# A nanobody against the strand surface of LSm3

## The starting design

The starting design was a 113-residue nanobody (VHH) modelled against strands and adjoining loops of U6 snRNA-associated Sm-like protein LSm3 from Brachycera. All structures and binding effects described here were computed rather than measured.

Target sequence: MATEEEQLSQVILPVKEPLDLIRLSLDEKVYVKMRNERELRGRLHAFDQHLNMVLGDAEETVTTVEIDEETYEEVYKTTKRTIPMLFVRGDGVILVSPPMRVG

Starting nanobody: QVQLQESGGGLVQAGGSLRLSCAASGNIDDLDFMGWYRQAPGKEREFVAAIFGEDIIFYADSVKGRFTISRDNAKNTVYLQMNSLKPEDTAVYYCASFDFEYWGQGTQVTVSS

This is the structural model for those sequences.
């Protein structure tokens, strides 16, 4: 009996610990929203229970706010850099999201 | 400027052990995050292990249980103890400091069957 129902026993709908969802993203590109207007995109090499993470080929985007001296209005500026291997401290992580598939 | 120098590579039989060292020199303030990558011919480089501070440690699944990363801050040196080596561990091993984007020149590890 070679039916798809035999394979359903291996599909456990995740009673999710948040870390189980992150484990599914190992070796995949992830998005990490950090405190202080930092965003990261990179390949998840490793993580631990405190959400400390190692990202490979990470793109960091930092948004800062400056005041225009003529208009006195807020001006938002972004800075991007690429980092071959990035350590991410878990205490600064707001969320971790896997990449969306574009199909 | 920071220089990273790997050492300890060589030829070893499968099942054997090697200990790699990565000595840091120069203006080495804030080298808290250190790690190892490896690259076999014709393949992309692969994450191996990383250490932040003295006790936050990560391993790739392919080496977990066989490799141990450690550091000696008095010597500004990071170590990779490699046990139970397999032919698929054959690669050039690179030490890296991520805070300053520095890489070593690499040390060859060859594991014969």
């Amino acid at each position: 009996m070679a039916t798809e129902e035999e394979q359903l026993s291996q599909v456990i709908l995740p009673v999710k610990e948040p870390l189980d969802l992150i484990r599914l993203s190992l070796d995949e590109k992830v998005y990490v929203k950090m405190r202080n207007e930092r965003e990261l995109r990179g390949r998840l090499h490793a993580f631990d229970q405190h959400l400390n993470m190692v990202l490979g080929d990470a793109e960091e985007t930092v948004t800062t706010v400056e005041i225009d001296e003529e208009t006195y209005e807020e001006v938002y500026k972004t800075t991007k850099r690429t980092i071959p291997m990035l350590f991410v401290r878990g205490d600064g992580v707001i969320l971790v999201s896997p990449p969306m598939r574009v199909g | 400027q920071v220089q990273l120098q790997e050492s300890g590579g060589g030829l070893v039989q499968a099942g054997g052990s090697l200990r790699l060292s990565c000595a840091a020199s120069g203006n080495i303030d804030d080298l808290d995050f250190m790690g190892w990558y490896r690259q076999a011919p014709g393949k992309e480089r692969e994450f191996v292990a990383a250490i932040f501070g003295e006790d936050i440690i990560f391993y790739a699944d392919s080496v977990k249980g066989r490799f141990t990363i450690s550091r000696d801050n008095a010597k500004n040196t990071v170590y990779l103890q490699m046990n139970s080596l397999k032919p698929e561990d054959t690669a050039v091993y690179y030490c890296a400091s991520f805070d300053f984007e520095y890489w070593g020149q690499g040390t060859q590890v060859t594991v014969s069957s």

Numbering runs sequentially along each chain, not by an antibody scheme. Binder Phe33 in CDR1 and Phe98 in CDR3 both lay against target Met85 and Leu86. In CDR2, Phe52, Ile56 and Phe58 gathered around target Phe87. From the framework, Tyr37 hydrogen-bonded to target His45 and the Pro84 backbone, and Arg45 formed a salt bridge with target Asp57.

All mutations were in the binder. Each mutant was compared with the parent sequence, meaning the best design up to that point.

## CDR3 and CDR1

With p.Phe33Gly and p.Phe98Glu introduced, the predicted verdict was improved binding. Gly33 gave up the ring's packing on target Val54 and Met85 to Phe87, while binder Phe52 gained contact with Val54 and Met85. Glu98 kept Met85, lost Ile83 and Leu86, and hydrogen-bonded to the target's Phe87 backbone. The Arg45 salt bridge disappeared. Removing the rings may have relieved crowding, and both mutations entered the parent sequence.

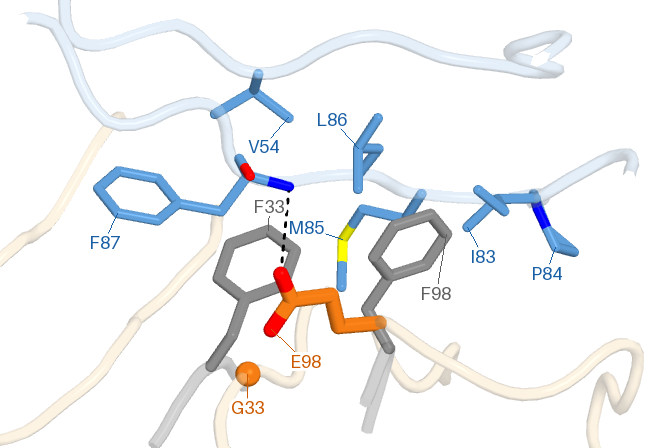
The p.Phe33Gly and p.Phe98Glu sites beside target Val54 and Ile83 to Phe87, with old side chains gray, new ones orange and target residues blue. Here and below, any dashes link polar atoms that lie close in one sampled model; some don't hold up in repeat predictions, and the text doesn't count them.

The modelled interface for p.Glu101Gly was likely better than that of the parent sequence, and the mutation was kept. Glu101 had rested on target Pro84, which glycine only grazed, and Glu98 lost its hydrogen bond. These losses did not explain the gain, though a charged group may have been a poor neighbour for proline.

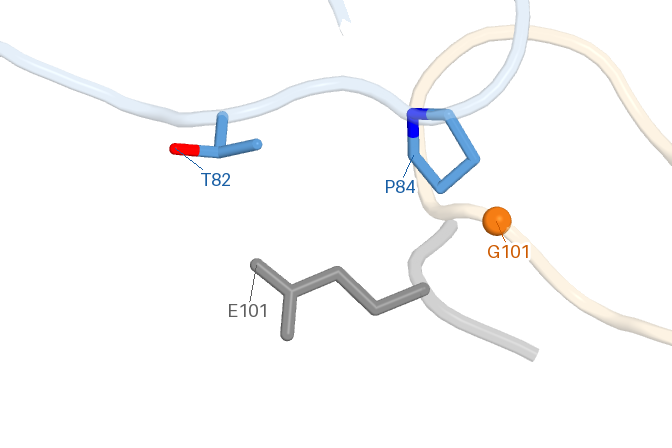
The p.Glu101Gly site beside target Thr82 and Pro84.

With p.Asp30Ser and p.Leu31Asp, the target was expected to be held about equally tightly, so the parent sequence stayed. Neither CDR1 position made lasting contact before or after. Binder Tyr37 regained its bond to target Pro84, while Asp99 lost a backbone hydrogen bond to target Met85.

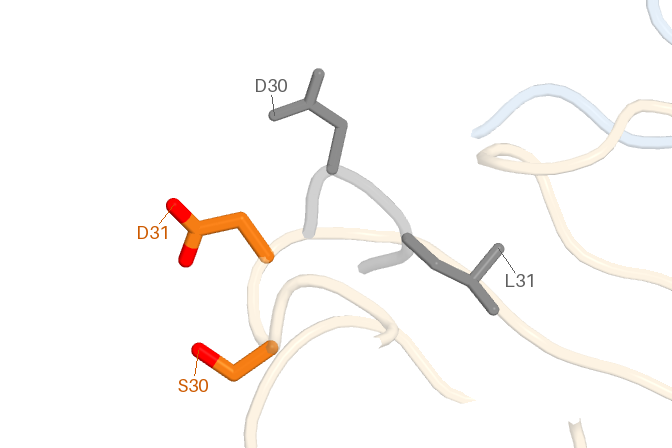
The p.Asp30Ser and p.Leu31Asp sites, with the old binder laid onto the new pose and no target residue near enough to draw.

## CDR2 and the surface around target Val54 and Phe87

The model suggested that p.Phe52Trp with p.Asp99Ile left affinity far lower than before. Phe52 had covered target Val54 and Phe87, and Asp99 had supplied the backbone bond to Met85. The mutant could not be placed reliably, so crowding by the larger tryptophan remained a guess.

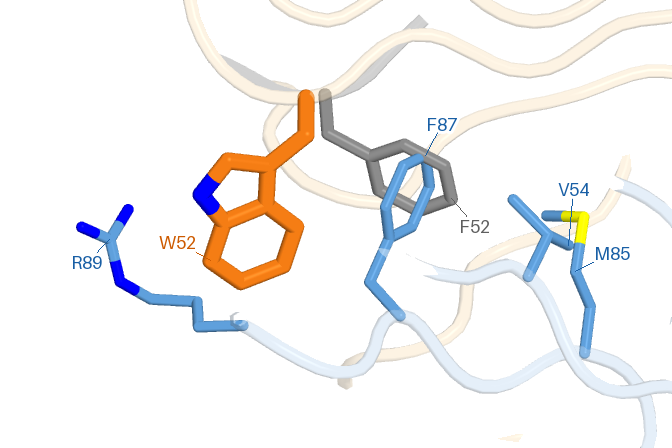
The p.Phe52Trp site with target Val54, Met85, Phe87 and Arg89.

The p.Gly35His and p.Phe58Ile mutant seemed, by prediction, to bind much less strongly than the parent sequence. No dependable pose emerged. Phe58 had spanned target Ala46, Phe47, Asp48, Asn52, Val54 and Phe87, a patch probably too broad for isoleucine. Histidine also added bulk where Gly35 had just reached target Met85.

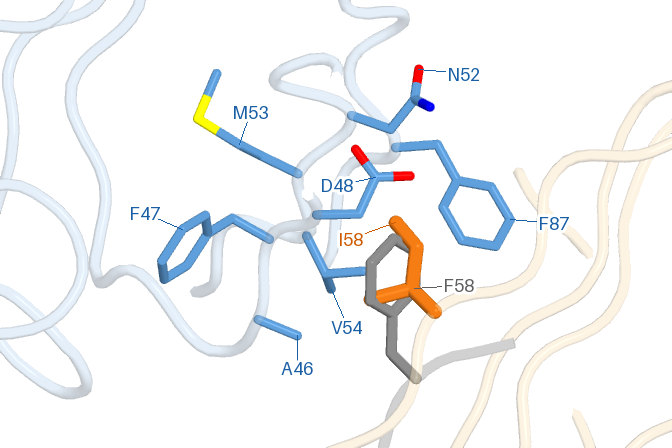
The p.Phe58Ile site with target Ala46 to Asp48, Asn52 to Val54, and Phe87.

Carrying p.Phe52His and p.Ser97Asn, the nanobody was predicted to be a far weaker binder. His52 kept target Phe87 but lost Val54, and Asn97 only brushed Met85, as serine had. Glu98 gained packing on Met85 while Asp99 lost its bond there. Added polarity beside these hydrophobic residues may have been costly.

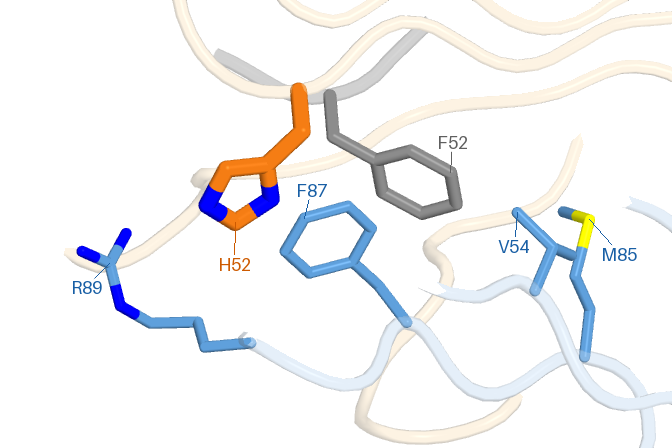
The p.Phe52His site with target Val54, Met85, Phe87 and Arg89.

For p.Phe58Tyr with p.Glu98Arg, the computed verdict was severe impairment. Both original residues had touched target Phe87, and the mutant's placement was too uncertain to read new contacts. Either the extra hydroxyl in Phe58's broad patch or the reversed charge at 98 could have been responsible.

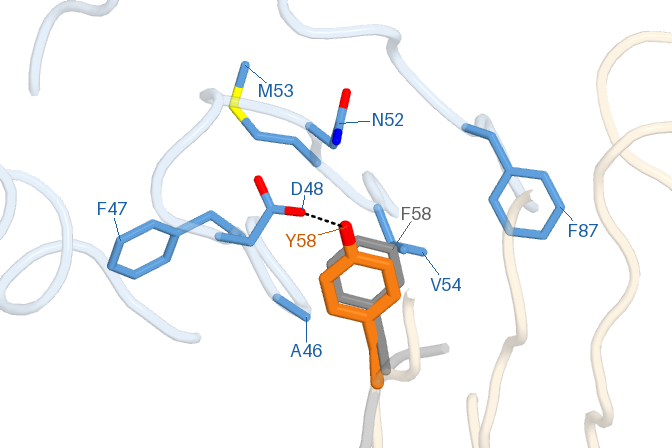
The p.Phe58Tyr site with target Ala46 to Asp48, Asn52 to Val54, and Phe87.

The predicted interface for p.Ala50Pro with p.Ser97Gly was far worse than that of the parent sequence, and had no trustworthy pose. Ala50 and Ser97 had only skimmed target Met85. Proline's rigidity or glycine's flexibility may instead have disturbed the binder's backbone.

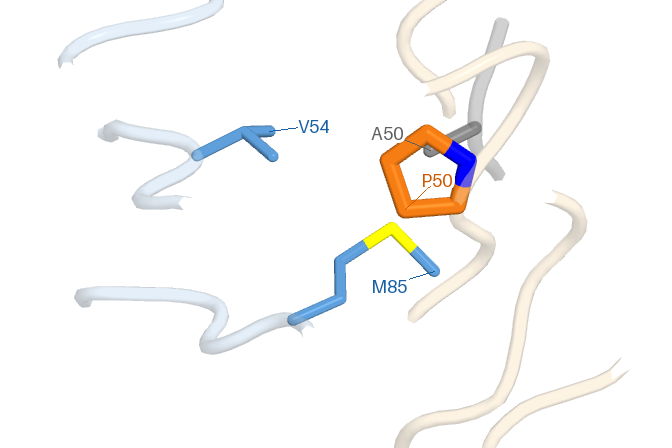
The p.Ala50Pro site with target Val54 and Met85.

## CDR1 and the residues around target Met85

Once p.Leu31Asp and p.Gly33Ile were adopted, the target was expected to be held more tightly, and both were carried forward. Position 31 still made no steady contact. Where glycine had hardly reached target Met85, Ile33 packed against Val54, Met85 and Phe87, although Asp99 lost its backbone bond. Isoleucine plausibly filled this hydrophobic space with less bulk than the original phenylalanine, but it was not tested alone.

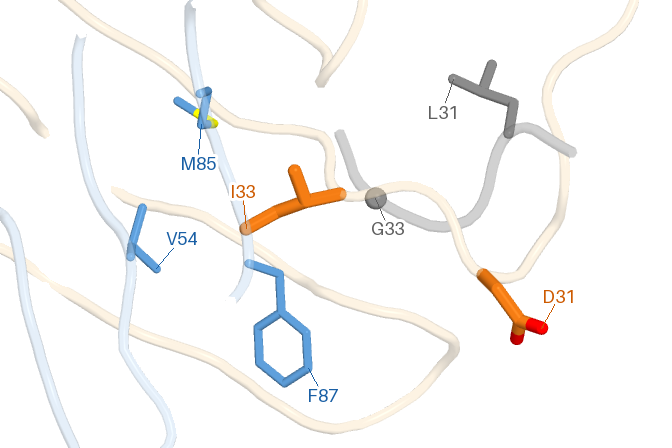
The p.Leu31Asp and p.Gly33Ile sites with target Val54, Met85 and Phe87.

The model suggested that p.Phe58Arg with p.Ala96Thr lowered affinity sharply, and it gave no reliable pose. Arginine might have paired with target Asp48, but was probably a poor substitute for a ring lying against Phe47, Val54 and Phe87. Threonine also enlarged a residue at the edge of target Met85.

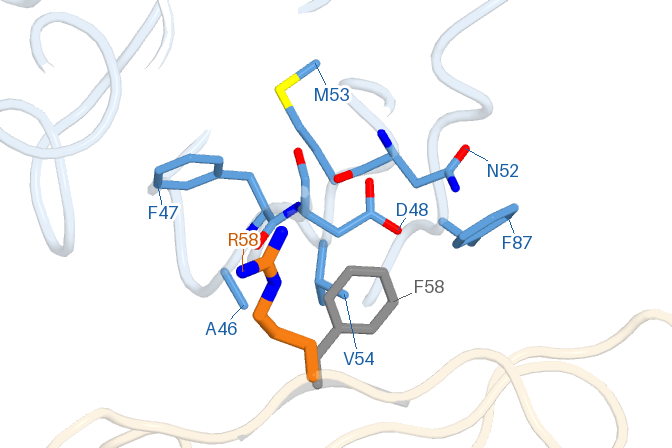
The p.Phe58Arg site, laid onto the earlier design's pose, with target Ala46 to Asp48, Asn52 to Val54, and Phe87.

In the prediction, the p.Gly35Asp and p.Glu98Pro mutant appeared to bind far less strongly, with no settled placement. Glu98 had by then been resting on target Ile83 and Leu86. Proline may have distorted CDR3, or Asp35 may have buried a charge near target Met85.

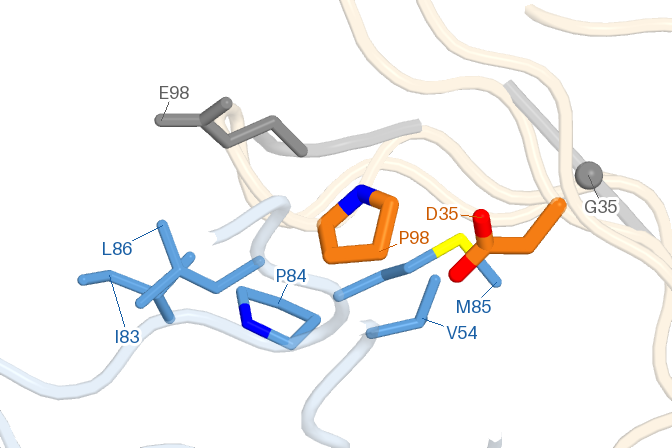
The p.Gly35Asp and p.Glu98Pro sites, laid onto the earlier design's pose, with target Val54 and Ile83 to Leu86.

## CDR2 and CDR3 along the target strands

Carrying p.Phe52Pro, p.Glu98Gly and p.Asp99Gln, the nanobody was predicted to bind about as well as the parent sequence, which was retained. Pro52 met target Phe87 as phenylalanine had, suggesting that an aromatic ring was not essential here. Gly98 gave up packing on target Ile83 and Leu86. Both it and Gln99, which replaced an aspartate with no steady contact, lightly touched Ile83 to Met85.

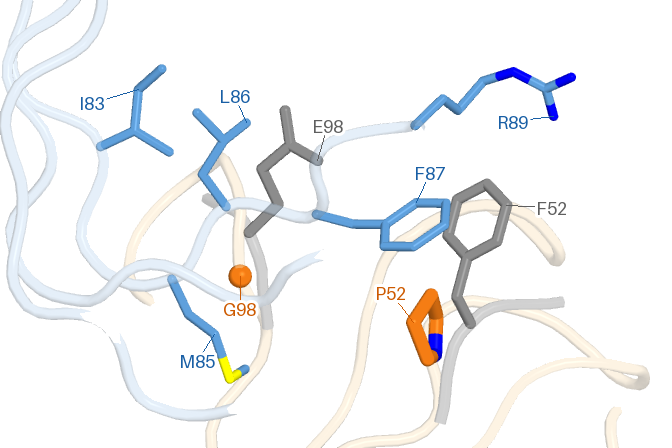
The p.Phe52Pro and p.Glu98Gly sites with target Ile83, Met85 to Phe87, and Arg89.

When p.Ile33Asp and p.Ile56Val were introduced, the predicted verdict was impairment. Asp33 kept target Phe87 and formed a salt bridge with Arg89, but abandoned Val54 and Met85. Val56 left Phe87 and only grazed Asp48 and Asn52. The pose shifted: binder Phe52 reached Val54, but Tyr37 lost target His45 and Phe58 lost Phe87. The new charge pair apparently did not repay these losses.

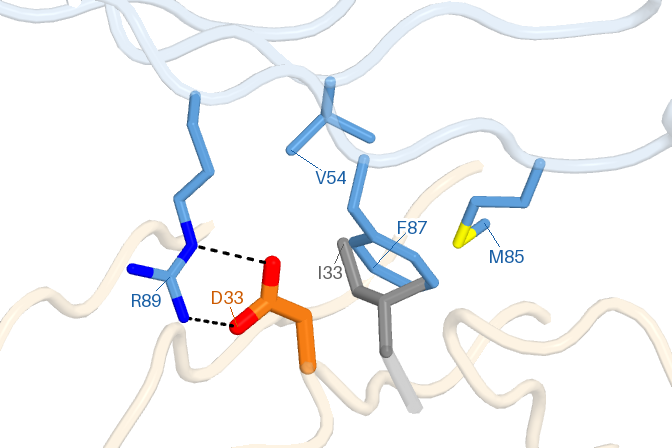
The p.Ile33Asp site with target Val54, Met85, Phe87 and Arg89.

The computed interface for p.Ile56Val, p.Phe58Ile and p.Gly101Arg was much worse than that of the parent sequence. Val56 traded target Phe87 for Asn52, and Ile58 reached only Ala46, Asn52 and Met53. Arg101 lacked even glycine's light touch on Pro84. Binder Phe47 gained target Val54, but Ile33 lost Val54 and Met85. The smaller CDR2 side chains probably loosened the hydrophobic cluster.

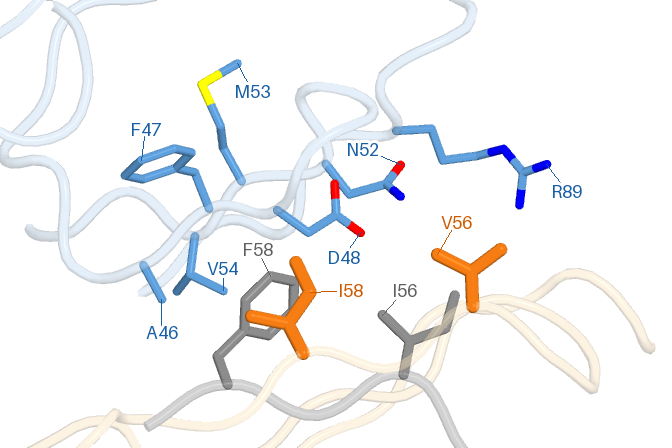
The p.Ile56Val and p.Phe58Ile sites with target Ala46 to Asp48, Asn52 to Val54, and Arg89.

With p.Ile56Asn, p.Glu98Gly and p.Asp99Gln, the target was predicted to be held more tightly, and all three joined the parent sequence. Asn56 preserved the packing on target Phe87. Gly98 exchanged packing on Ile83 and Leu86 for light contact with Ile83 to Met85, and position 99 still had no steady partner. Framework Asp61 gained a salt bridge with Arg23 on a target helix. The same CDR3 pair had made no net difference alongside Pro52, so credit could not be assigned to any one mutation.

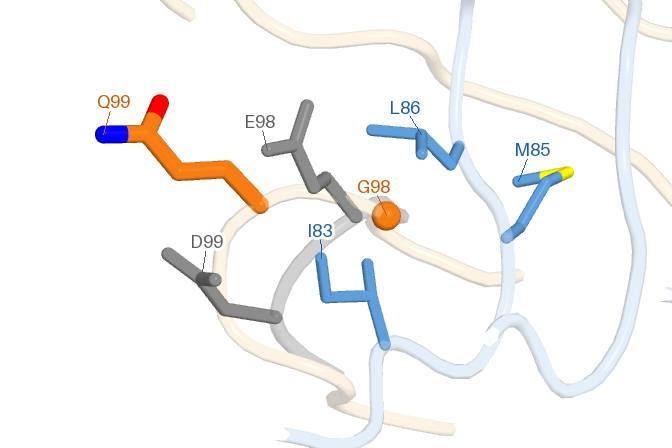
The p.Glu98Gly and p.Asp99Gln sites with target Ile83, Met85 and Leu86.

The model suggested that p.Phe52Tyr, p.Asn56Asp and p.Gly98Asp left affinity far lower than before. Tyr52 still met target Phe87, and Asp98, like glycine, made only glancing contacts. Asp56, however, lost Phe87 and sat near target Asp48, where like charges probably repelled. Binder Phe58 lost target Asn52, and the Asp61 salt bridge vanished, as did a close approach between positively charged binder Lys64 and target Arg23.

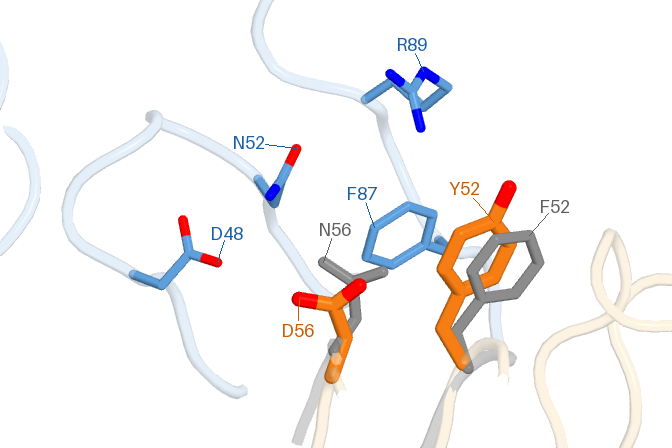
The p.Phe52Tyr and p.Asn56Asp sites with target Asp48, Asn52, Phe87 and Arg89.

## The complete interface

The best design carried p.Leu31Asp, p.Phe33Ile, p.Ile56Asn, p.Phe98Gly, p.Asp99Gln and p.Glu101Gly relative to the start. It was predicted to bind far better than the starting nanobody, with a confidently modelled interface.

Final nanobody: QVQLQESGGGLVQAGGSLRLSCAASGNIDDDDIMGWYRQAPGKEREFVAAIFGEDNIFYADSVKGRFTISRDNAKNTVYLQMNSLKPEDTAVYYCASGQFGYWGQGTQVTVSS

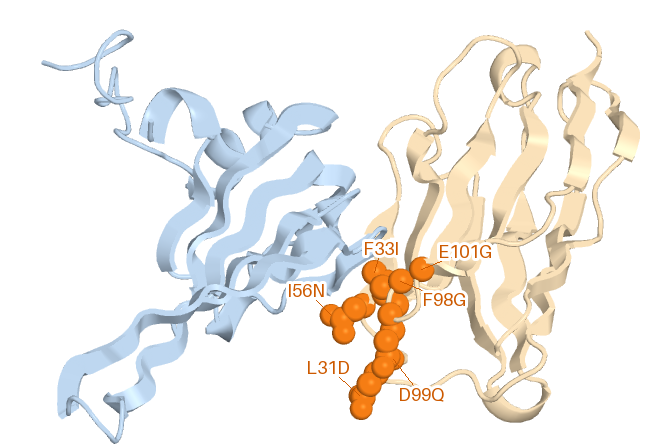
The final complex, with the target pale blue, the binder pale orange and side chains that differ from the start as orange spheres.

The predictions favored hydrophobic cover for target Val54, Met85 and Phe87, supplied by binder Ile33, Ala50, Phe52 and Phe58. Every mutant replacing Phe58 fared far worse, though each carried other mutations too. Position 52 did best with phenylalanine or proline, and neutral asparagine suited position 56. In CDR3, the predictions favored glycine at 98 and 101 and neutral glutamine at 99. The framework completed the site, with Tyr37 and Phe47 on target His45 and Asp61 paired with target Arg23.

Judging from combined mutations, the predictions argued against aspartate at 33 or 56, larger or more polar rings at 52, added bulk at 35, and proline at 50 or 98.